The target was a bacterial Ig-like domain-containing protein from Pseudomonas.

Target sequence: MVTSQGDDNMATSTQELKAPKIDEPSEGARVENQVRFKGAGVPGATVQITKVEDQHLVLTTLVLADGTWAGTANENLEGLITVSAFQTLNQNTSPASPHRKFTVK

Starting antibody Fv (heavy chain H:, light chain L:, each numbered sequentially): VH: EVQLVESGGGLVQPGGSLRLSCAASGLTLSKYAMSWVRQAPGKGLEWVSVFLTSGATVNADSVKGRFTISRDNSKNTLYLQMNSLRAEDTAVYYCARFSYSESGGVWGQGTTVTVSS VL: DIQMTQSPSSLSASVGDRVTITCRASQSIGDYLNWYQQKPGKAPKLLIYAASKLQSGVPSRFSGSGSGTDFTLTISSLQPEDFAIYYCQEMSSEYFRVTFGPGTKVDIK

Here is the predicted structure of the unmutated complex.
């Protein structure tokens, strides 16, 4: 019996869960600290937003029953920022969202 | 100064197991996606596994089912549990945080795993 | 899955030569490509990030260009310390996978 039991953290074995959507900041926006994020996802999932430049966690938040999520970056950001988001539900991890670029003044 | 220090390499027989450690200083591992990369003697770099900020993991197909990446936040240490080792797993193993920016990436010095009868 | 190729696999060059190394991705990766230099017994060293941006402390004789699927690392005037293996790396996968190119060995001739 050689079934891979450790892969129930499902980023590697199924891709049924869709990437969350980032609605704010909008592409190319200029914003101030503290940066607020908003978007959509699967109710009950945990959304994480990471800074692509250094793989840094920026925000962890929960998708509400209406399919929306929101939160404030866990630290001040500076300059041109690229983020991506993914969500996790029931040990399944979605693909990463398209990159979102914005500038922090 | 940010440092990653790998340890736990050594000589092991085929079918055996080893656990590699990567101790971080100057960098809080729980804030970053962290990877293992290996390099067989005379060969190129091969990405092995990533531990995502969520705790989820992704493994390369060549090690899927045999290797498990994990992290202990209280010790600020990343691990690679390697089971069912094969001769082709012989390599220097690096832990790394990749970068797509001026801040640069962070790589350890590597630890050597030799799988031989 | 993204496949990365490099050309040439090896080359021999003299100090002072202009050296060009190419990397090709099997699908568009935008500018999400790094170039590394690796010397024997050492970890890889980042040279170029975001396809064309020079890492701090890297000599200006190194440059990168390209986007999408085709990328080039150029050394404008090869120096003795540049004899090494060069790898490209993509970081574009929505499935969190990372792929290195197979490497290009630059030898003295």
């Amino acid at each position: 019996m050689v079934t891979s039991q450790g892969d129930d953290n499902m980023a590697t074995s199924t891709q049924e869960l869709k990437a969350p959507k980032i609605d704010e900041p909008s592409e190319g926006a200029r914003v101030e600290n503290q940066v607020r994020f908003k978007g959509a996802g699967v109710p009950g999932a945990t959304v994480q937003i990471t800074k692509v430049e250094d793989q840094h966690l920026v925000l962890t938040t929960l998708v509400l029953a209406d399919g929306t999520w929101a939160g404030t970056a866990n630290e001040n950001l500076e300059g041109l920022i690229t983020v991506s988001a993914f969500q996790t539900l029931n040990q399944n991890t979605s693909p990463a969202s398209p990159h979102r670029k914005f500038t922090v003044k | 100064e940010v440092q990653l220090v790998e340890s736990g390499g050594g000589l092991v027989q085929p079918g055996g197991s080893l656990r590699l450690s990567c101790a971080a200083s100057g960098l809080t591992l729980s804030k970053y996606a962290m990877s293992w990369v290996r390099q067989a003697p005379g060969k190129g770099l091969e990405w092995v596994s990533v531990f995502l900020t969520s705790g989820a993991t992704v493994n390369a197909d060549s090690v899927k089912g045999r290797f498990t990446i994990s992290r202990d936040n209280s010790k600020n240490t990343l691990y690679l549990q390697m089971n069912s080792l094969r001769a082709e797993d012989t390599a220097v193993y690096y832990c790394a945080r990749f970068s797509y920016s001026e801040s640069g990436g962070v790589w350890g010095q590597g630890t050597t795993v030799t799988v031989s009868s | 899955d993204i496949q990365m190729t490099q050309s040439p696999s090896s080359l021999s060059a003299s100090v002072g030569d202009r050296v060009t190394i190419t990397c090709r991705a099997s699908q568009s990766i935008g500018d999400y490509l790094n170039w590394y230099q690796q010397k024997p017994g050492k970890a890889p060293k980042l040279l170029i990030y975001a396809a064309s941006k020079l890492q701090s402390g890297v000599p200006s004789r190194f440059s990168g260009s390209g986007s999408g699927t085709d990328f080039t690392l150029t050394i404008s005037s090869l120096q003795p310390e540049d004899f090494a293996i060069y790898y490209c790396q993509e970081m574009s996968s929505e499935y969190f996978r990372v792929t290195f190119g197979p490497g290009t060995k630059v030898d003295i001739k």

All structures and outcomes here were predicted by a model, not measured at the bench.

When H:S54K/H:T57L was introduced into the starting baseline, predicted binding declined sharply. H:S54 had hydrogen-bonded through its backbone to target Q48 and rested against target F86, while H:T57 had no stable contact. The mutant could not be placed reliably, so crowding by the long lysine was only a possibility.

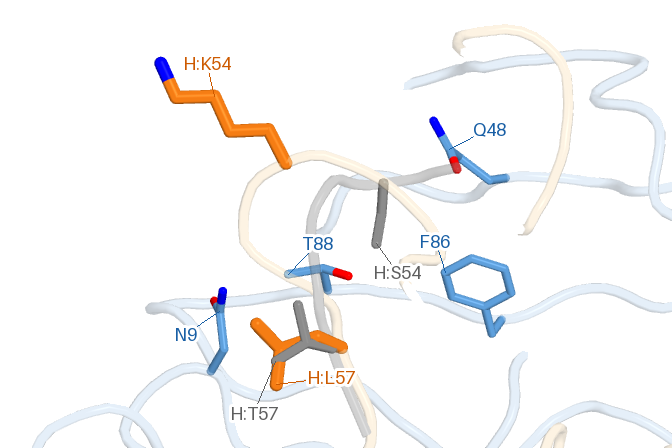
H:S54K/H:T57L overlaid on the baseline pose near target Q48 and F86, with old side chains gray, new ones orange and target residues blue. These views use one predicted model apiece and draw its polar contacts as dashes; the text goes by what most predictions agree on, which may be fewer bonds.

Versus the baseline, H:S54I/H:A56N was predicted to be a much weaker binder. H:A56 had only grazed target T93, and no trustworthy pose emerged for the mutant. A branched isoleucine may have been too bulky beside target Q48 and F86, though the asparagine could also have contributed.

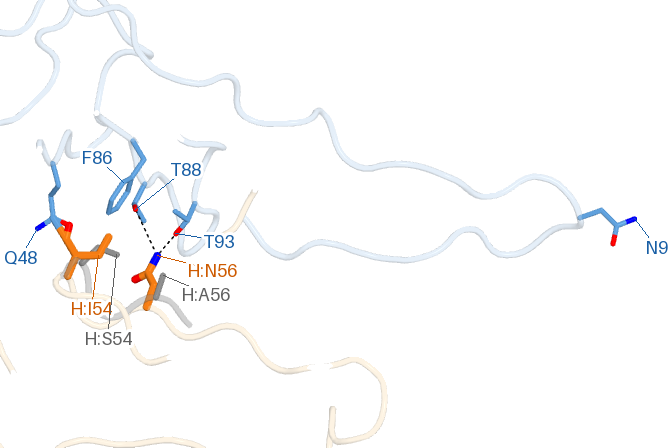
H:S54I/H:A56N near target Q48, F86 and T93.

Next came H:L52A/H:S99W; binding dropped steeply, per the model. H:S99 had hydrogen-bonded to the backbone of target E53, and H:L52 had brushed target F86 and T93. The new contacts were uncertain, but tryptophan seemed unlikely to fit where a small hydroxyl had reached the target's main chain.

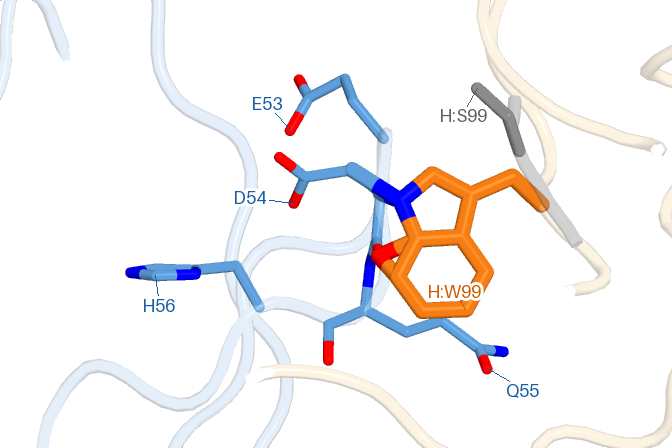
H:S99W beside target E53, D54, Q55 and H56.

With L:S52N/L:E94K introduced, predicted binding improved, and this mutant became the baseline. L:K94 lay against target P95 and kept the glutamate's backbone-to-backbone hydrogen bond with target A96, a bond that needs no particular side-chain charge. Neither L:S52 nor L:N52 made steady contact, so the contacts did not explain the gain.

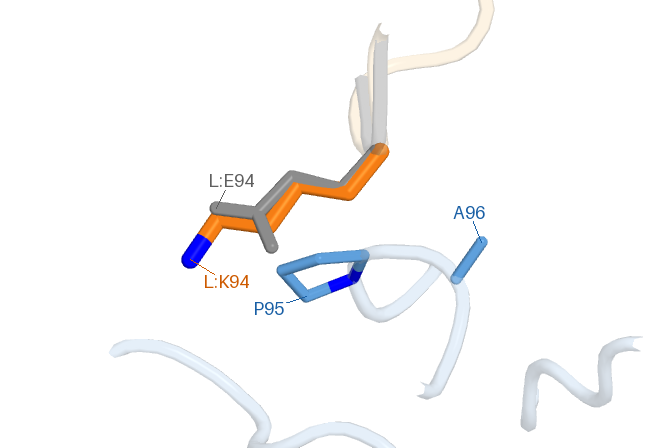
L:E94K beside target P95 and A96.

Against that baseline, H:R97Y/H:S101Y was modelled as a far weaker binder. H:R97 had lightly touched target D54, and H:S101 had sat against target E53. No convincing complex was found. Losing a positive charge and adding two aromatic rings plausibly suited this acidic loop poorly.

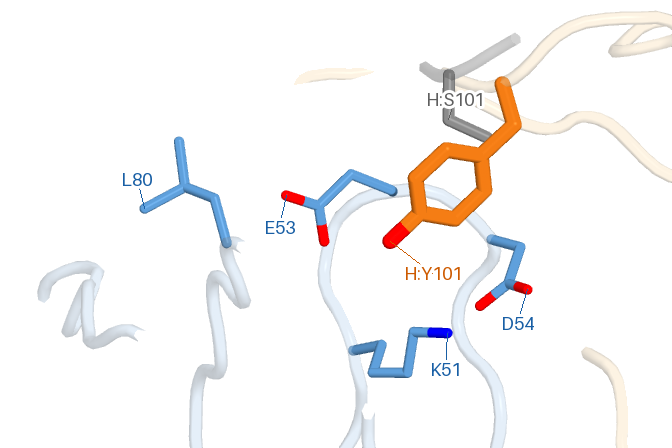
H:S101Y near target K51, E53 and D54.

H:S54T/H:S103Q was tried; computed binding fell heavily. H:S103 had only skimmed target D54, whereas H:S54 had engaged target Q48 and F86. The mutant's pose was unresolved. Threonine keeps a hydroxyl, so its extra methyl may have been unwelcome, but the glutamine's effect could not be separated out.

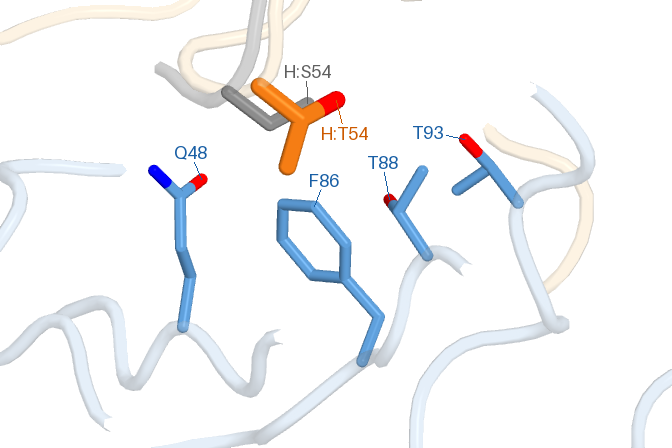
H:S54T near target Q48, F86 and T88.

When H:A33G/H:S99Y went into the baseline, predicted binding declined severely. H:A33 had packed against target Q55 and paired with its backbone, while H:S99 had bonded to the backbone of target E53. With no dependable pose, the likely explanations were a loop loosened by glycine, an oversized ring replacing serine, or both.

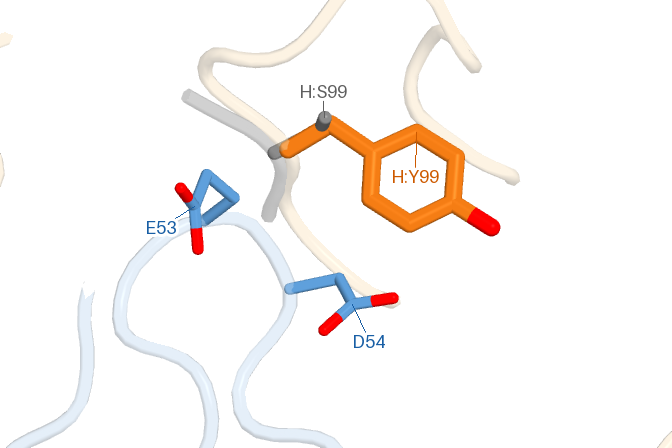
H:S99Y beside target E53 and D54.

Compared with the baseline, H:K31T/H:T53S was expected to bind far more weakly. H:T31 kept the backbone pairing with target L57. H:S53 still touched target L57 and bonded to target Q48, but lost threonine's additional backbone bond to that glutamine. H:A33 also lost its backbone pairing with target Q55. A new hydrogen bond from H:Y32 to target H56 and packing of L:Y32 against target V52 apparently did not make up for these main-chain losses.

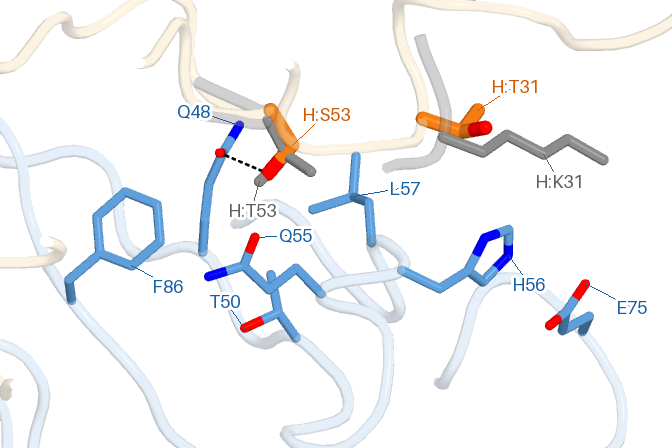
H:K31T/H:T53S near target Q48, T50, H56 and L57.

The next mutant was H:Y100T/L:M91Y; modelled binding rose, and both mutations were carried forward. H:T100 gave up tyrosine's packing against target E53 but kept the backbone bond to it. L:M91 had grazed target Q55, while L:Y91 made no lasting contact. New packing appeared between H:K31 and target H56, H:Y32 and target Q55, and H:R97 and target D54, suggesting that the pair let the heavy chain settle more snugly.

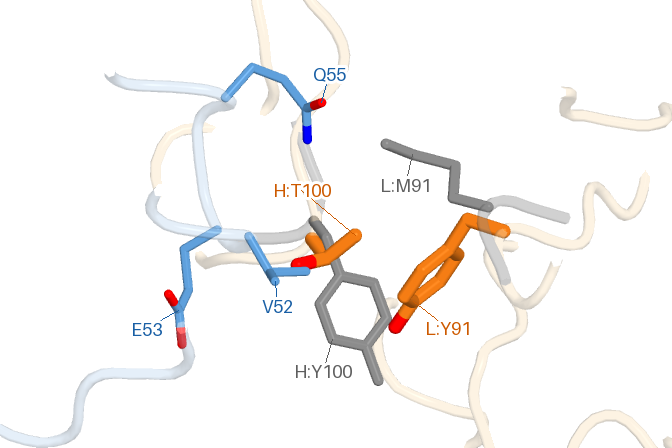
H:Y100T/L:M91Y near target V52, E53 and Q55.

Once H:S103K/L:Y32L was added, predicted binding improved, giving a new baseline. L:L32 still leaned on target H99, though without tyrosine's hydrogen bond. Neither H:S103 nor H:K103 held a steady contact. Lysine might have offered longer-range attraction to the acidic loop, but the contacts showed no clear cause.

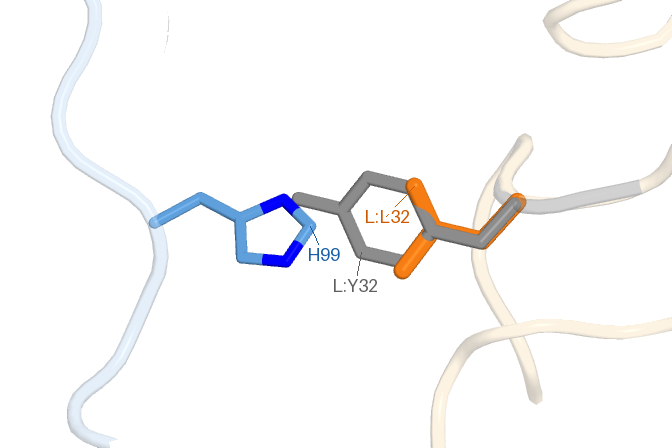
L:Y32L beside target H99.

Versus this baseline, H:Y32S/L:L32Y was predicted to be much the weaker binder. H:Y32 had spread across target D54, Q55 and H56, a surface too broad for serine to cover. The mutant could not be positioned with confidence. Because the light-chain mutation merely restored a tyrosine tolerated earlier, losing the heavy-chain ring was the likelier cause.

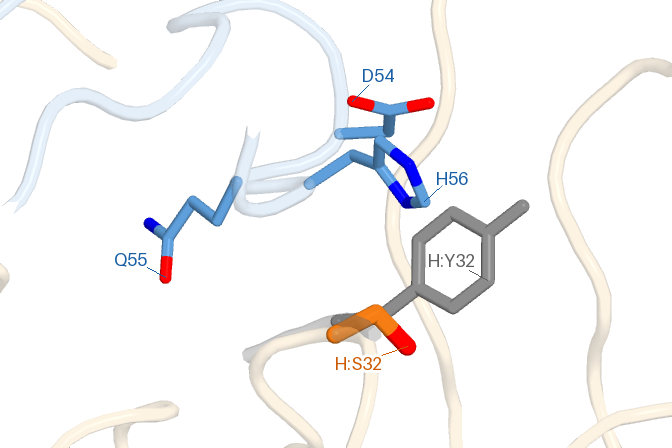
H:Y32S beside target D54, Q55 and H56.

H:R97K/H:S99T followed; binding dropped markedly, according to the model. H:R97 had bonded to the backbone of target D54 and packed against target D54 and Q55, while H:S99 had bonded to the backbone of target E53. Both replacements made only glancing contact. H:A33 lost its backbone bond to target Q55 while gaining packing there, and H:Y32 and H:T53 lost packing with target Q55 and T50, respectively. Both charge and hydroxyl were conserved, so exact side-chain shape probably mattered.

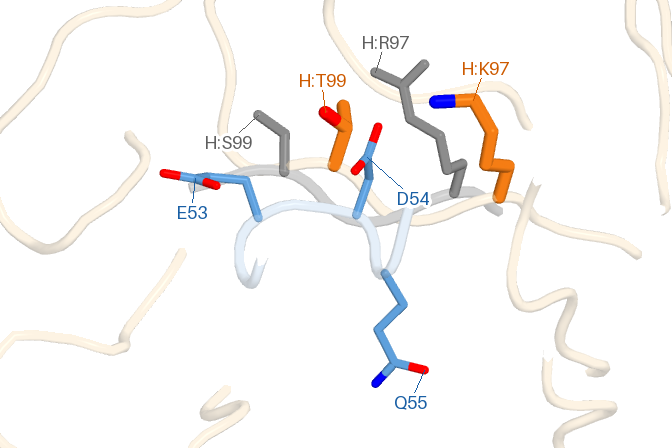
H:R97K/H:S99T beside target E53, D54 and Q55.

When H:E102P/L:Q55A was introduced, computed binding improved, and the pair joined the baseline. Neither position touched the target consistently before or after, leaving the gain unexplained by contacts. Proline may have stiffened CDR-H3, or removing glutamate may have eased repulsion from target E53 and D54.

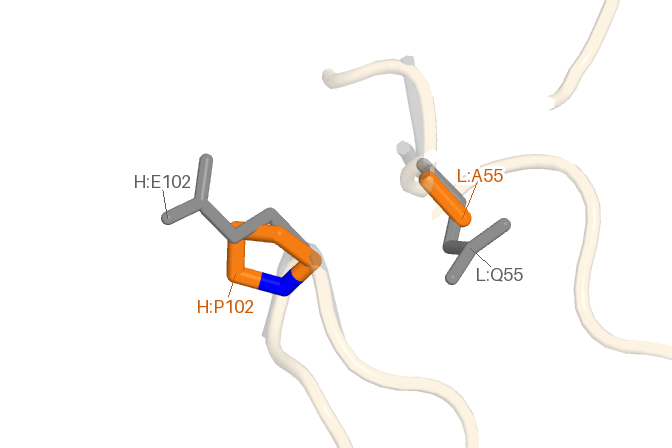
H:E102P/L:Q55A, with no target residue near enough to draw.

Relative to the baseline, H:Y32F/H:S54D was expected to be a far weaker binder. H:F32 still packed against target D54 and H56, but lost the contact with target Q55 and the hydrogen bond to target H56. H:D54 only brushed target Q48, losing serine's backbone bond there and its packing against target F86. The pose shifted, and H:T53 came away from target T50. Either mutation could have been responsible.

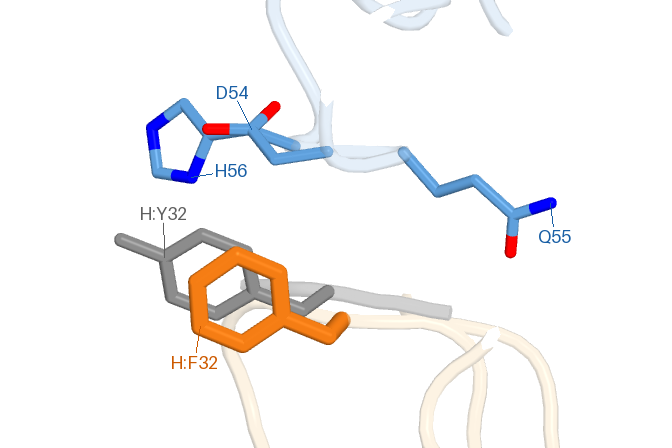
H:Y32F beside target D54, Q55 and H56.

H:F98H/H:T100G was tried; predicted binding dropped. H:H98 packed against target Q55, which phenylalanine had only grazed, but H:G100 lost the backbone bond to target E53. The antibody shifted, gaining contacts that included a hydrogen bond from H:S99 to target Q55, while H:K31, H:Y32 and H:T53 each lost packing. Tyrosine and threonine had both supported the backbone bond, so glycine may have been too flexible.

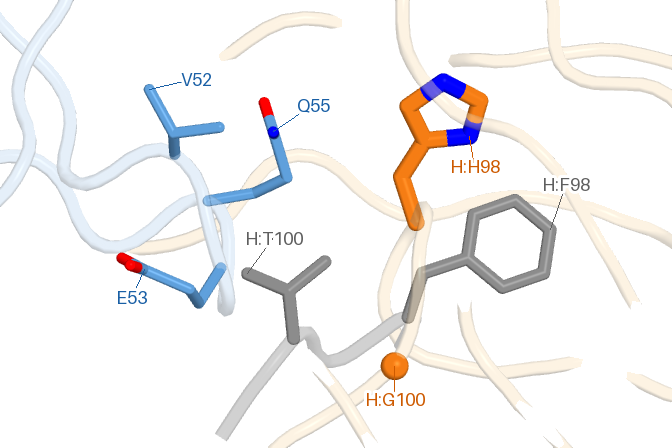
H:F98H/H:T100G near target V52, E53 and Q55.

The best design carried H:Y100T/H:E102P/H:S103K and L:Y32L/L:S52N/L:Q55A/L:M91Y/L:E94K. It had a confidently modelled interface and was predicted to bind far better than the start.

Final sequence: VH: EVQLVESGGGLVQPGGSLRLSCAASGLTLSKYAMSWVRQAPGKGLEWVSVFLTSGATVNADSVKGRFTISRDNSKNTLYLQMNSLRAEDTAVYYCARFSTSPKGGVWGQGTTVTVSS VL: DIQMTQSPSSLSASVGDRVTITCRASQSIGDLLNWYQQKPGKAPKLLIYAANKLASGVPSRFSGSGSGTDFTLTISSLQPEDFAIYYCQEYSSKYFRVTFGPGTKVDIK

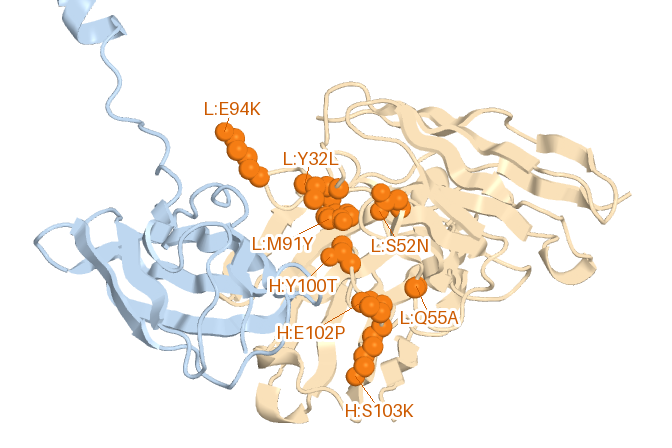
The whole final complex, with the target pale blue, the antibody pale orange and the mutated side chains as orange spheres.

Overall, the predictions favored preserving hydrogen bonds to the target's backbone from E53 to L57. H:K31, H:A33 and H:T100 supplied main-chain partners, H:R97 and the small H:S99 added further bonds, and H:Y32 covered the stretch with a hydroxyl-bearing ring. Beside target Q48 and F86, they favored keeping the small polar pair H:T53 and H:S54.

On the light chain, L:K94, L:Y95 and L:F96 covered the patch around target P95 and A96 with a backbone bond and aromatic packing, and L:Y95 also bonded to target E16, although neither aromatic was varied. A hydrophobic L:L32 sufficed against target H99.

Mutations always came in pairs, so single-position preferences remained inferences. The predicted gains came from pairs that kept the backbone bonds while changing the side chains around them. The predictions argued against bulk, branching or charge at H:S54, larger residues at H:S99, glycine at H:A33 or H:T100, and even conservative replacements of H:Y32, H:T53 or H:R97.